# An antibody Fv against a clostridial sigma subunit

The target was an RNA polymerase sigma subunit from Clostridium, or possibly one domain of it. Its site was mostly helical, with nonpolar patches among charged side chains and a short adjoining loop.

Target sequence: MDERIKRELALYKLREIENQDMKLKIAELKIGEQLGAMNYDEKIQSSIKCKNNDYIMNEIDSLEKKIKINEISNKRVDNALKRLEDDEAEIIKKVYIEKKSISCASQELFRSRKTIKKLIDKAVKKLKLS

Starting Fv: VH: DVQLQESGPSLVKPSQTLSLTCSVTGDSITNDFWSWIRKFPGNRLEYMGFVVSDLLALYNPSLKSRISITRDTSKNQYYLDLNSVTTEDTATYYCANLKGDYWGQGTLVTVSA VL: DIVLTQSPATLSVTPGNSVSLSCRASQSVLVSLHWYQQKSHESPRLLIKYASMSMSGIPSRFSGSGSGTDFTLSINSVETEDFGMYFCQQSSESIDTFGGGTKLEIK

Predicted starting complex, target first:
């Protein structure tokens, strides 16, 4: 299996989890910005508030960029999986993305371990990133 | 309450294989990504790699020809095998999840004749 | 490989004073920069993930900032329990790497 596709399969679920965490952080930052905007003190506080808003918006922009890069990377994996037969793609998702054991995947898909290993071998030969 | 514990030899001879076990309790190892990290004398940390599934692990390119990281879901353990060790492999070895919020206590492995 | 350069190598501070620790990446890691504390004879402890996201249970005196190549860990009003090593770690598109560390010690 190509080293590039191995890395992208390995990171797929992590990227989903990272994106969930980063979206929560963005939501927290937006709430904090709203609460900070209620501070009405003089010019000195207005200057401090302006600096905080720039800092917060830069952080949000960086988080959103990382989320988008993760989404694009995972879409490329999704496209690579579309080149597989449906049963091959389902097995790759269970074993590599969901990180289930061969035993658990055998049980959930109602397939023997031998059949699963055979389908993995066929799928791995077809997997390429575009 | 997730806990990680390294086990294995504390002394390995040059040219042999260093083999370590990380035992995970409090969660199934299928629910996270599990890594090995080592700390050399002089406080330098090196990320060695992580295991994703029964069939997939990613490795530091500097170790790629010598390293294997595997898991056994029935024992809830994962393993480090480092081949052809030299004295430069003397370090404290840590198991940790990939995010870095759970760490073992570390085990010192000395490579010496 | 992405090289992380931490400065200073050693930082001496009187408890109660504030400090800033620097981590510079050889190329952009966006927000994929994390901070660890390691005290003598302990395992590393994750303080901050993704440049600025404090982990649960981390004192509010710790804060992180930066994106791209320049990152800072700030410790407001250092306490005696804060002395030890501090490492940055990147988790961008290559294998994870660590900085060389900053030793925070009592002045």
């Amino acid at each position: 299996m190509d080293e590039r596709i191995k890395r992208e399969l390995a990171l797929y679920k992590l990227r989903e989890i990272e994106n969930q965490d980063m979206k929560l952080k963005i939501a927290e930052l937006k709430i904090g910005e709203q609460l900070g905007a209620m501070n009405y003190d003089e010019k000195i506080q207005s200057s401090i508030k302006c600096k905080n808003n720039d800092y917060i918006m830069n952080e949000i922009d960086s988080l959103e960029k990382k989320i988008k890069i993760n989404e694009i990377s995972n879409k490329r994996v999704d496209n690579a999986l579309k080149r597989l037969e449906d049963d091959e793609a389902e097995i790759i998702k269970k074993v590599y993305i969901e990180k289930k054991s061969i035993s658990c995947a055998s049980q959930e898909l109602f397939r023997s371990r031998k059949t699963i290993k055979k389908l993995i071998d066929k799928a791995v030969k077809k997997l390429k990133l575009s | 309450d997730v806990q990680l514990q390294e086990s294995g030899p504390s002394l390995v001879k040059p040219s042999q294989t260093l083999s370590l076990t990380c035992s995970v309790t409090g969660d199934s190892i299928t629910n996270d990504f599990w890594s090995w990290i080592r700390k050399f004398p002089g406080n330098r940390l090196e990320y060695m790699g992580f295991v994703v599934s029964d069939l997939l692990a990613l490795y530091n390119p500097s170790l790629k020809s010598r390293i294997s990281i595997t898991r056994d879901t029935s024992k809830n353990q994962y393993y480090l095998d480092l081949n052809s060790v030299t004295t430069e492999d003397t370090a404290t070895y840590y198991c940790a999840n990939l995010k870095g919020d759970y760490w073992g206590q570390g085990t010192l492995v000395t490579v010496s004749a | 490989d992405i090289v992380l350069t931490q400065s200073p190598a050693t930082l001496s501070v009187t408890p109660g004073n504030s400090v800033s620790l620097s981590c510079r990446a050889s190329q952009s890691v966006l927000v994929s920069l994390h901070w660890y504390q390691q005290k003598s004879h302990e395992s590393p402890r994750l303080l901050i993930k993704y440049a600025s996201m404090s982990m649960s249970g981390i004192p509010s005196r710790f804060s992180g900032s930066g994106s791209g190549t320049d990152f800072t860990l700030s410790i407001n009003s250092v306490e005696t329990e804060d002395f030890g090593m501090y490492f940055c770690q990147q988790s961008s598109e290559s294998i994870d790497t660590f900085g060389g560390g900053t030793k925070l010690e009592i002045k």

All structures and binding effects described here were computed, not measured. Residues are numbered sequentially along each chain, not by an antibody convention.

## Design 1: heavy-chain V52A, light-chain L30I

Predicted binding after these mutations was better than that of the starting Fv. In CDR-H2, Ala52 kept the valine's contact with target Ala10 but not with target Lys99. In CDR-L1, Ile30 stayed against target Lys65 and left Lys66. Heavy-chain Lys99 newly met target Leu14, but the contacts did not clearly explain the gain. Both mutations were carried forward.

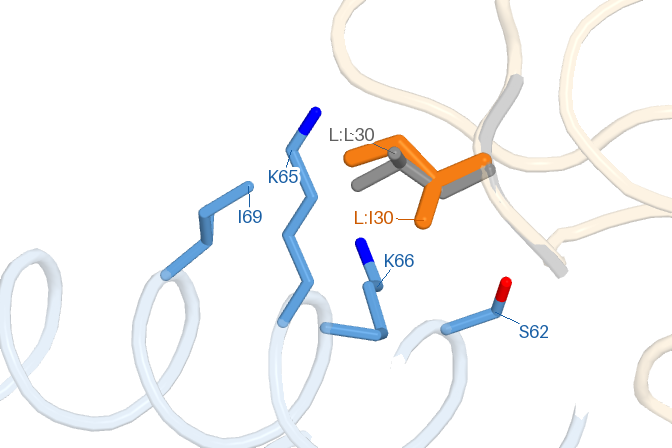
Light-chain L30I, with the old side chain gray, the new one orange, and target Ser62, Lys65, Lys66 and Ile69 blue. Only one of the repeated predictions is pictured each time, with dashes for its possible hydrogen bonds; the text goes by what most predictions agree on, which may be fewer bonds.

## Design 2: heavy-chain L55Y, light-chain I30E

The computed effect of this pair on binding was detrimental. Heavy-chain Tyr55 kept the leucine's contacts with target Tyr96 and Ile120 and added Ile102. Light-chain Glu30 traded target Lys65 for Ile69, forming no salt bridge, while light-chain Ser67 lost its hydrogen bond to target Ser62. Such losses may have outweighed the added packing, and design 1 was retained.

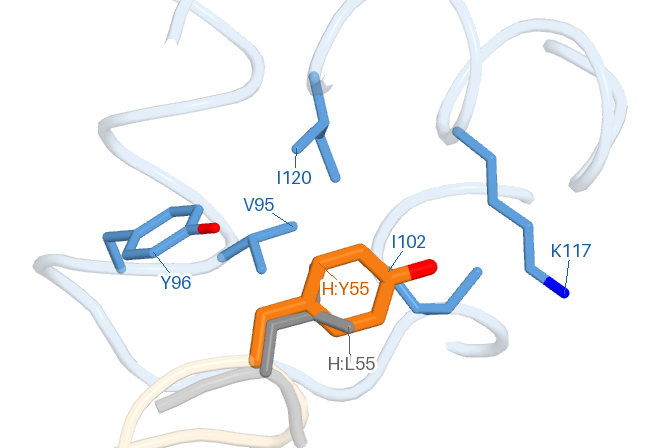
Heavy-chain L55Y beside target Tyr96, Ile102 and Ile120.

## Design 3: heavy-chain S53R, light-chain S52L

The prediction read as a probable large loss in affinity. Heavy-chain Arg53 hydrogen-bonded to the backbone of target Val95 and Lys100, in a region the serine had only grazed, but neighboring heavy-chain Asp54 lost its bond to target Ile102. Light-chain Leu52 exchanged a hydrogen bond to target Glu59 for packing against Glu59 and Leu63. Neither mutation was kept.

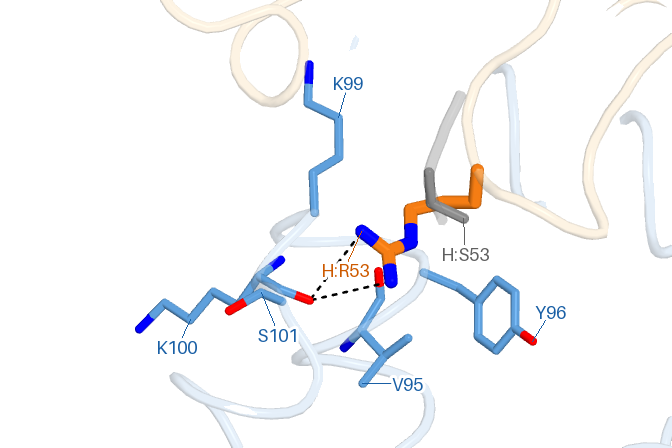
Heavy-chain S53R beside target Val95, Tyr96 and Lys100.

## Design 4: heavy-chain L56W, light-chain M53D

This change badly hurt predicted binding and was discarded. Heavy-chain Leu56 had nestled among target Lys6, Leu9, Ala10 and Tyr96, and light-chain Met53 had lain across target Asp21, Met22 and Lys25. No reliable complex emerged, so crowding by tryptophan and repulsion between aspartates remained conjectures.

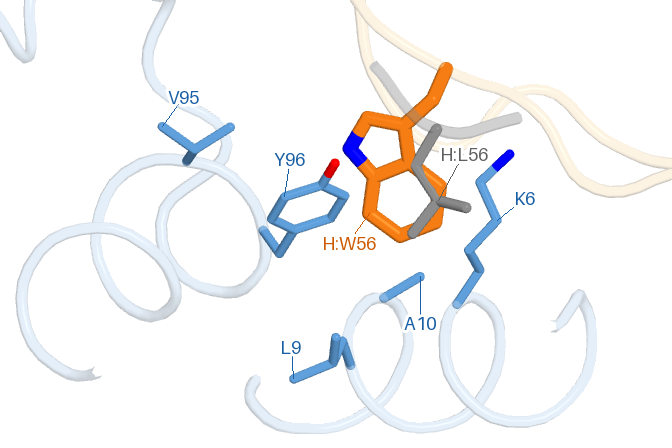
Heavy-chain L56W with target Lys6, Leu9, Ala10 and Tyr96.

## Design 5: heavy-chain A52P, light-chain V31G

The modelled interface was plausibly far less stable than that of design 1, which remained the best design so far. Heavy-chain Pro52 still touched target Ala10, though proline may have strained the loop. Light-chain Gly31, lacking a side chain, gave up the valine's packing against target Ser62, Leu63 and Lys66. The salt bridge from light-chain Lys49 to target Asp21 also disappeared.

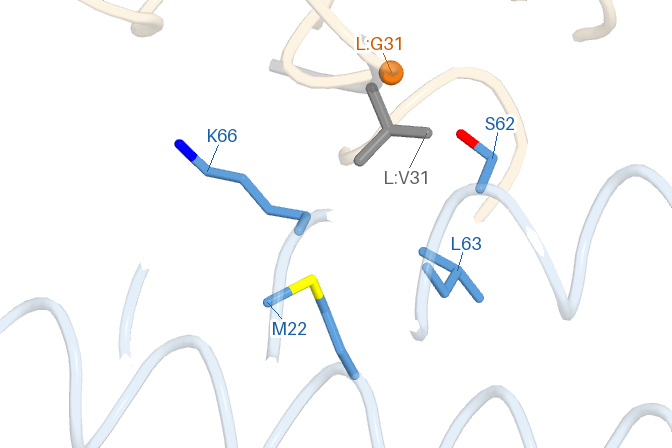
Light-chain V31G beside target Ser62, Leu63 and Lys66.

## Design 6: heavy-chain F33A, D54E and L56N

With these mutations swapped in, the Fv ended up a stronger predicted binder. Heavy-chain Asn56 gave up packing against target Leu9 and Ala10 but hydrogen-bonded to the backbone of target Lys6, a residue also newly bonded by the backbone of heavy-chain Ala57. Heavy-chain Glu54 kept the bond to the backbone of target Ile102 and now leaned on that residue, while heavy-chain Ala33 no longer reached target Leu14. Polar bonds may have repaid the lost nonpolar contact, although no single mutation could be credited. All three were carried forward.

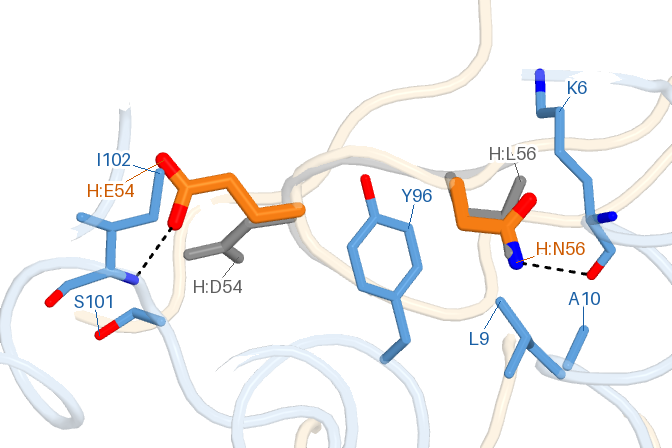
Heavy-chain L56N and D54E beside target Lys6, Tyr96 and Ile102.

## Design 7: heavy-chain L58D, light-chain M53Y

Predicted binding after this pair was worse than that of design 6, which was retained. Heavy-chain Leu58 had rested on target Lys6 and Arg7, whereas the aspartate lay near target Glu3, probably a repulsive pairing. The Fv shifted, and light-chain Tyr53 met target Lys66 instead of the patch around Met22.

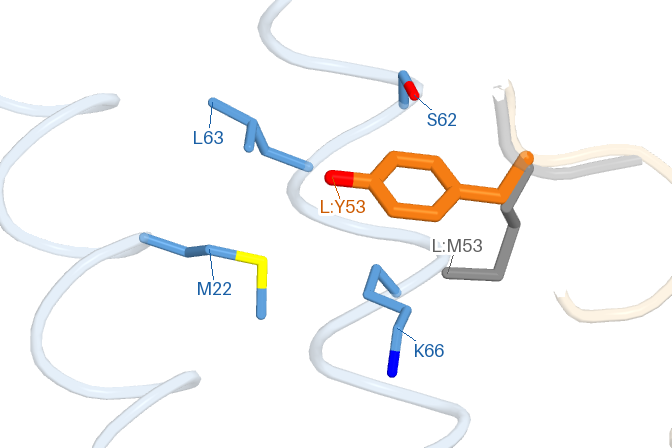
Light-chain M53Y near target Met22 and Lys66, with the old binder laid onto the new pose.

## Design 8: heavy-chain L98K, light-chain E93D

The computed effect of these mutations was favorable. In CDR-H3, Leu98 had packed against target Leu14, whereas the lysine only brushed target Leu11 and Leu14. In CDR-L3, Asp93 made as little contact with target Arg7 as the glutamate had. The contacts did not account for the improvement. Both mutations were carried forward.

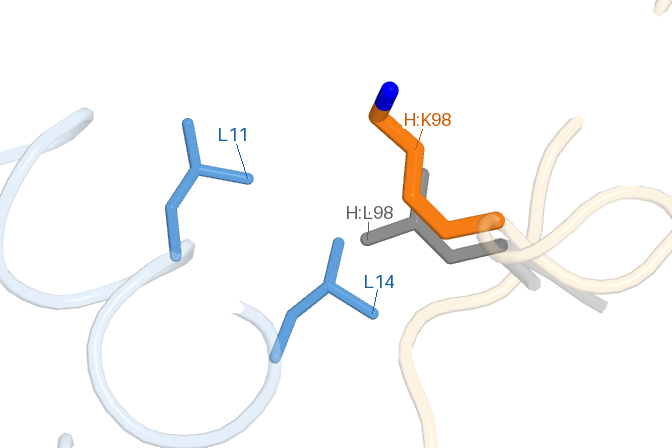
Heavy-chain L98K beside target Leu11 and Leu14.

## Design 9: light-chain I30F, S52V and S92R

The prediction read as probably no real difference in affinity. Light-chain Phe30 kept target Lys65 and added Ile69, while light-chain Val52 lost the hydrogen bond to target Glu59 but reached Leu63. Light-chain Arg92, like the serine, bonded to target Arg7 through its backbone. Gains and losses may have cancelled, and design 8 remained the best design so far.

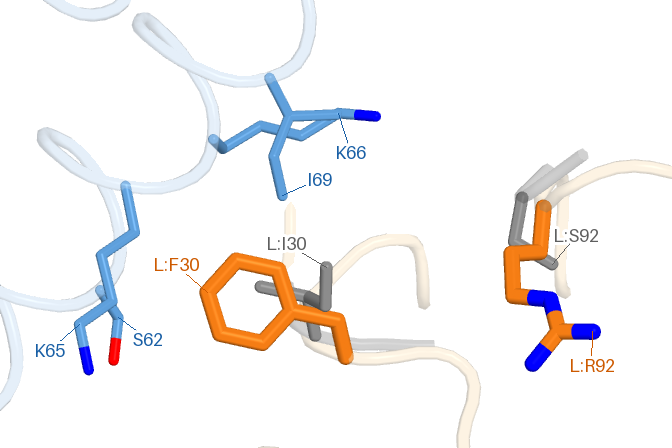
Light-chain I30F and S92R with target Lys65, Lys66 and Ile69.

## Design 10: heavy-chain D32E and L55K, light-chain V31A

This change severely hurt predicted binding and was dropped. The Fv could not be placed with confidence. Heavy-chain Leu55 had covered target Tyr96, Ile102 and Ile120, a nonpolar patch probably ill suited to lysine. Light-chain Ala31 offered less surface than the valine that had met target Ser62 and Lys66, while heavy-chain Asp32 had only skimmed target Lys99.

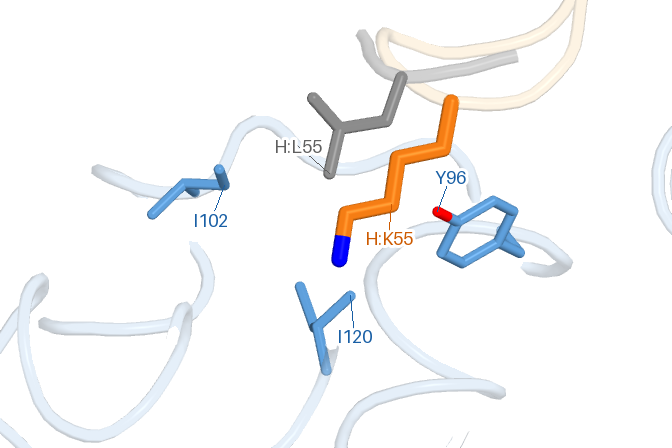
Heavy-chain L55K laid onto the earlier pose, beside target Tyr96, Ile102 and Ile120.

## Design 11: heavy-chain T30Y, E54L and N56K

The modelled interface was plausibly much less stable, and no dependable pose was found. Heavy-chain Glu54 and Asn56 had bonded to the target backbone at Ile102 and Lys6, and heavy-chain Thr30 had touched target Lys99. A leucine side chain cannot hydrogen-bond, and the new lysine may have been repelled by target Lys6. None of the mutations was kept.

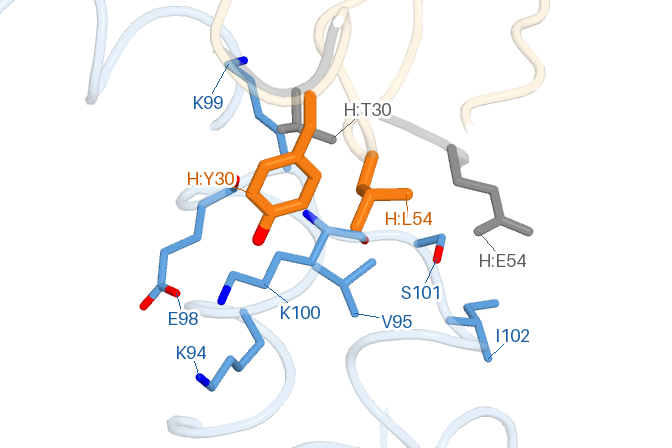
Heavy-chain E54L and T30Y laid onto the earlier pose, beside target Lys99, Ser101 and Ile102.

## Design 12: heavy-chain L58K, light-chain S52H and M53E

With these swapped in, the Fv ended up a far weaker predicted binder and was set aside. Its placement was uncertain, but in the earlier pose heavy-chain Lys58 would have faced target Lys6 and Arg7, and light-chain Glu53 target Asp21, suggesting repulsion where neutral side chains had packed. Light-chain His52 also replaced the serine bonded to target Glu59.

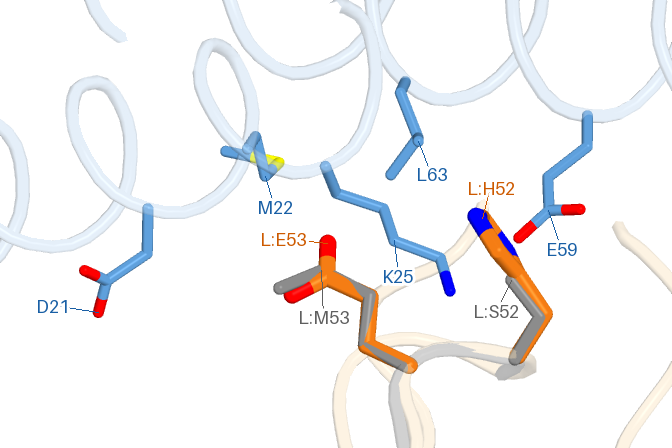
Light-chain M53E and S52H laid onto the earlier pose, beside target Asp21, Met22, Lys25 and Glu59.

## Design 13: heavy-chain A33V, light-chain S92L

Predicted binding was on par with that of design 8, which was retained. Heavy-chain Val33 reached target Leu14, as the alanine had not, but heavy-chain Ala52 lost its backbone bond to target Lys99. Light-chain Leu92 preserved the backbone bond to target Arg7, which seemed to need no particular side chain.

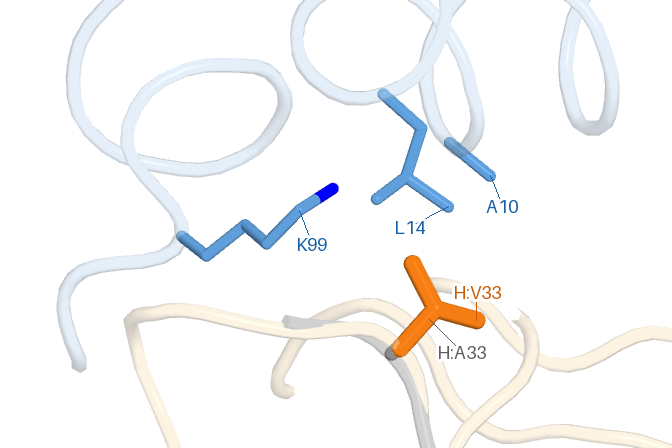
Heavy-chain A33V beside target Ala10, Leu14 and Lys99.

## Design 14: heavy-chain N31D, A52S and A57G

The computed effect was strongly detrimental, and the mutations were discarded. The Fv adopted a different pose. Heavy-chain Ser52 merely grazed target Lys65, whereas the alanine had engaged target Ala10 and Lys99. Heavy-chain Gly57 lost the backbone bond to target Lys6, and heavy-chain Asp31 lost a faint contact with target Lys13. Greater flexibility or polarity in CDR-H2 may have unseated the loop.

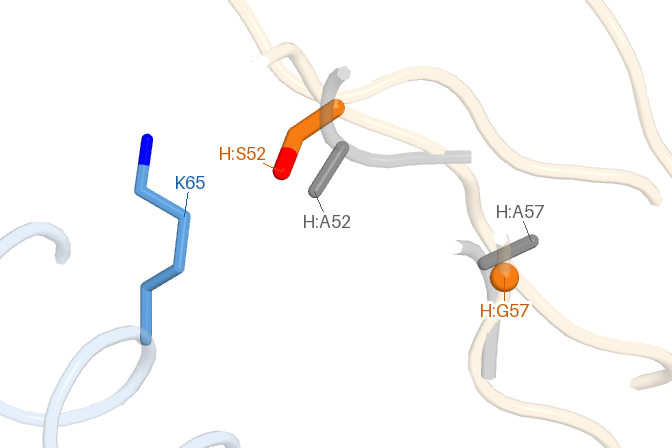
Heavy-chain A52S and A57G with target Lys65, the old binder laid onto the new pose.

## Design 15: heavy-chain S53M, light-chain S94R

The prediction pointed to a probable large loss in affinity. Heavy-chain Met53 added packing against target Ala10 and Tyr96, but heavy-chain Ala52 lost its bond to target Lys99 and heavy-chain Leu55 left target Ile102. As with arginine, bulk here seemed to disturb neighboring contacts. Light-chain Arg94 also lost the serine's backbone bond to target Arg7. Neither mutation was kept.

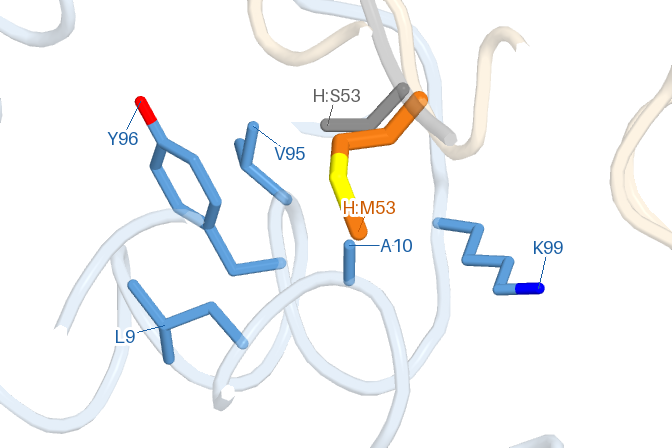
Heavy-chain S53M beside target Ala10, Tyr96 and Lys99.

## Design 16: heavy-chain N56F and K99N

This change hurt predicted binding and was dropped. Heavy-chain Phe56 lay against target Lys6, Arg7 and Ala10, but the hydrogen bonds to Lys6 from heavy-chain positions 56 and 57 vanished. Heavy-chain Asn99 scarcely reached target Leu14, where the longer lysine had rested. Aromatic packing apparently did not make up for these losses.

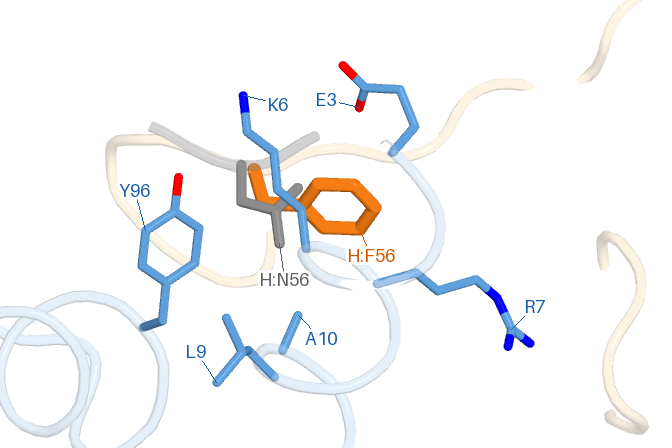
Heavy-chain N56F beside target Lys6, Arg7, Ala10 and Tyr96.

## Design 17: heavy-chain K99R, light-chain Y50R and D93H

The modelled interface was plausibly as stable as before. Light-chain Arg50 replaced the tyrosine's hydrogen bond to target Glu18 with a salt bridge and also bonded to target Lys66 and Asn70. Heavy-chain Arg99 kept target Leu14 and added Ile17, while light-chain His93 remained peripheral. Lost light-chain interactions with target Glu59, Ser62 and Lys65 may have offset the gains, and the mutations were not adopted.

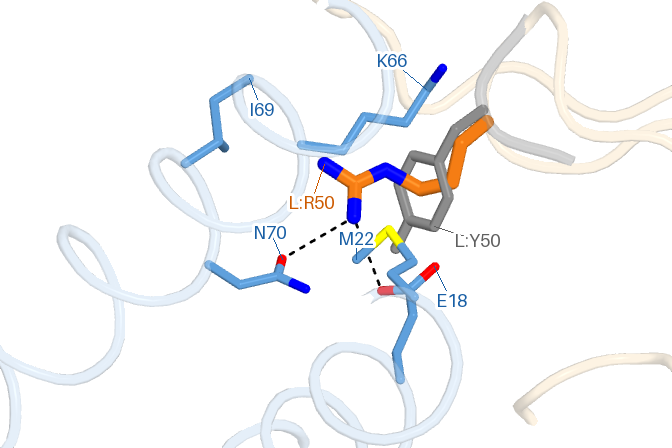
Light-chain Y50R near target Glu18, Lys66 and Asn70, with the old binder laid onto the new pose.

## The final Fv and what the target wanted

Design 8 was the best overall, with far better predicted binding than the starting Fv. It carried heavy-chain F33A, V52A, D54E, L56N and L98K, and light-chain L30I and E93D.

Final Fv: VH: DVQLQESGPSLVKPSQTLSLTCSVTGDSITNDAWSWIRKFPGNRLEYMGFVASELNALYNPSLKSRISITRDTSKNQYYLDLNSVTTEDTATYYCANKKGDYWGQGTLVTVSA VL: DIVLTQSPATLSVTPGNSVSLSCRASQSVIVSLHWYQQKSHESPRLLIKYASMSMSGIPSRFSGSGSGTDFTLSINSVETEDFGMYFCQQSSDSIDTFGGGTKLEIK

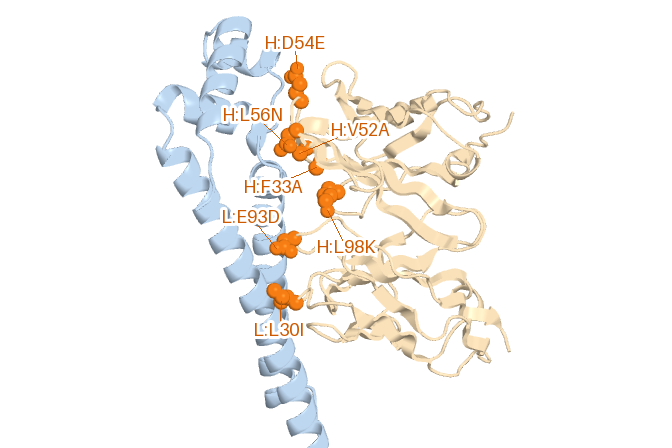
The whole final complex, with the target pale blue, the binder pale orange and side chains that differ from the start as orange spheres.

Because mutations always came in groups, preferences at single positions were inferences. In the heavy chain, CDR-H2 carried much of the interface. The predictions favored small residues at 52 and 53, alanine and serine, near target Ala10 and Lys99. They favored glutamate at heavy-chain 54 and asparagine at 56 to bond to the target backbone, with leucine at heavy-chain 55 against target Tyr96, Ile102 and Ile120, and at heavy-chain 58 against target Lys6 and Arg7.

Across the site, they favored light-chain Val31 against target Ser62 and Lys66, light-chain Met53 over target Met22, a polar partner for target Glu18 at light-chain 50, and CDR-L3 backbone bonds to target Arg7. Light-chain 92 tolerated very different side chains.

The predictions argued against bulk at heavy-chain 53, aromatic rings at heavy-chain 56, shrinking light-chain Val31, and charge at heavy-chain 55 or 58 or light-chain 53. Even on this highly charged surface, they generally favored preserving neutral packing and backbone hydrogen bonds.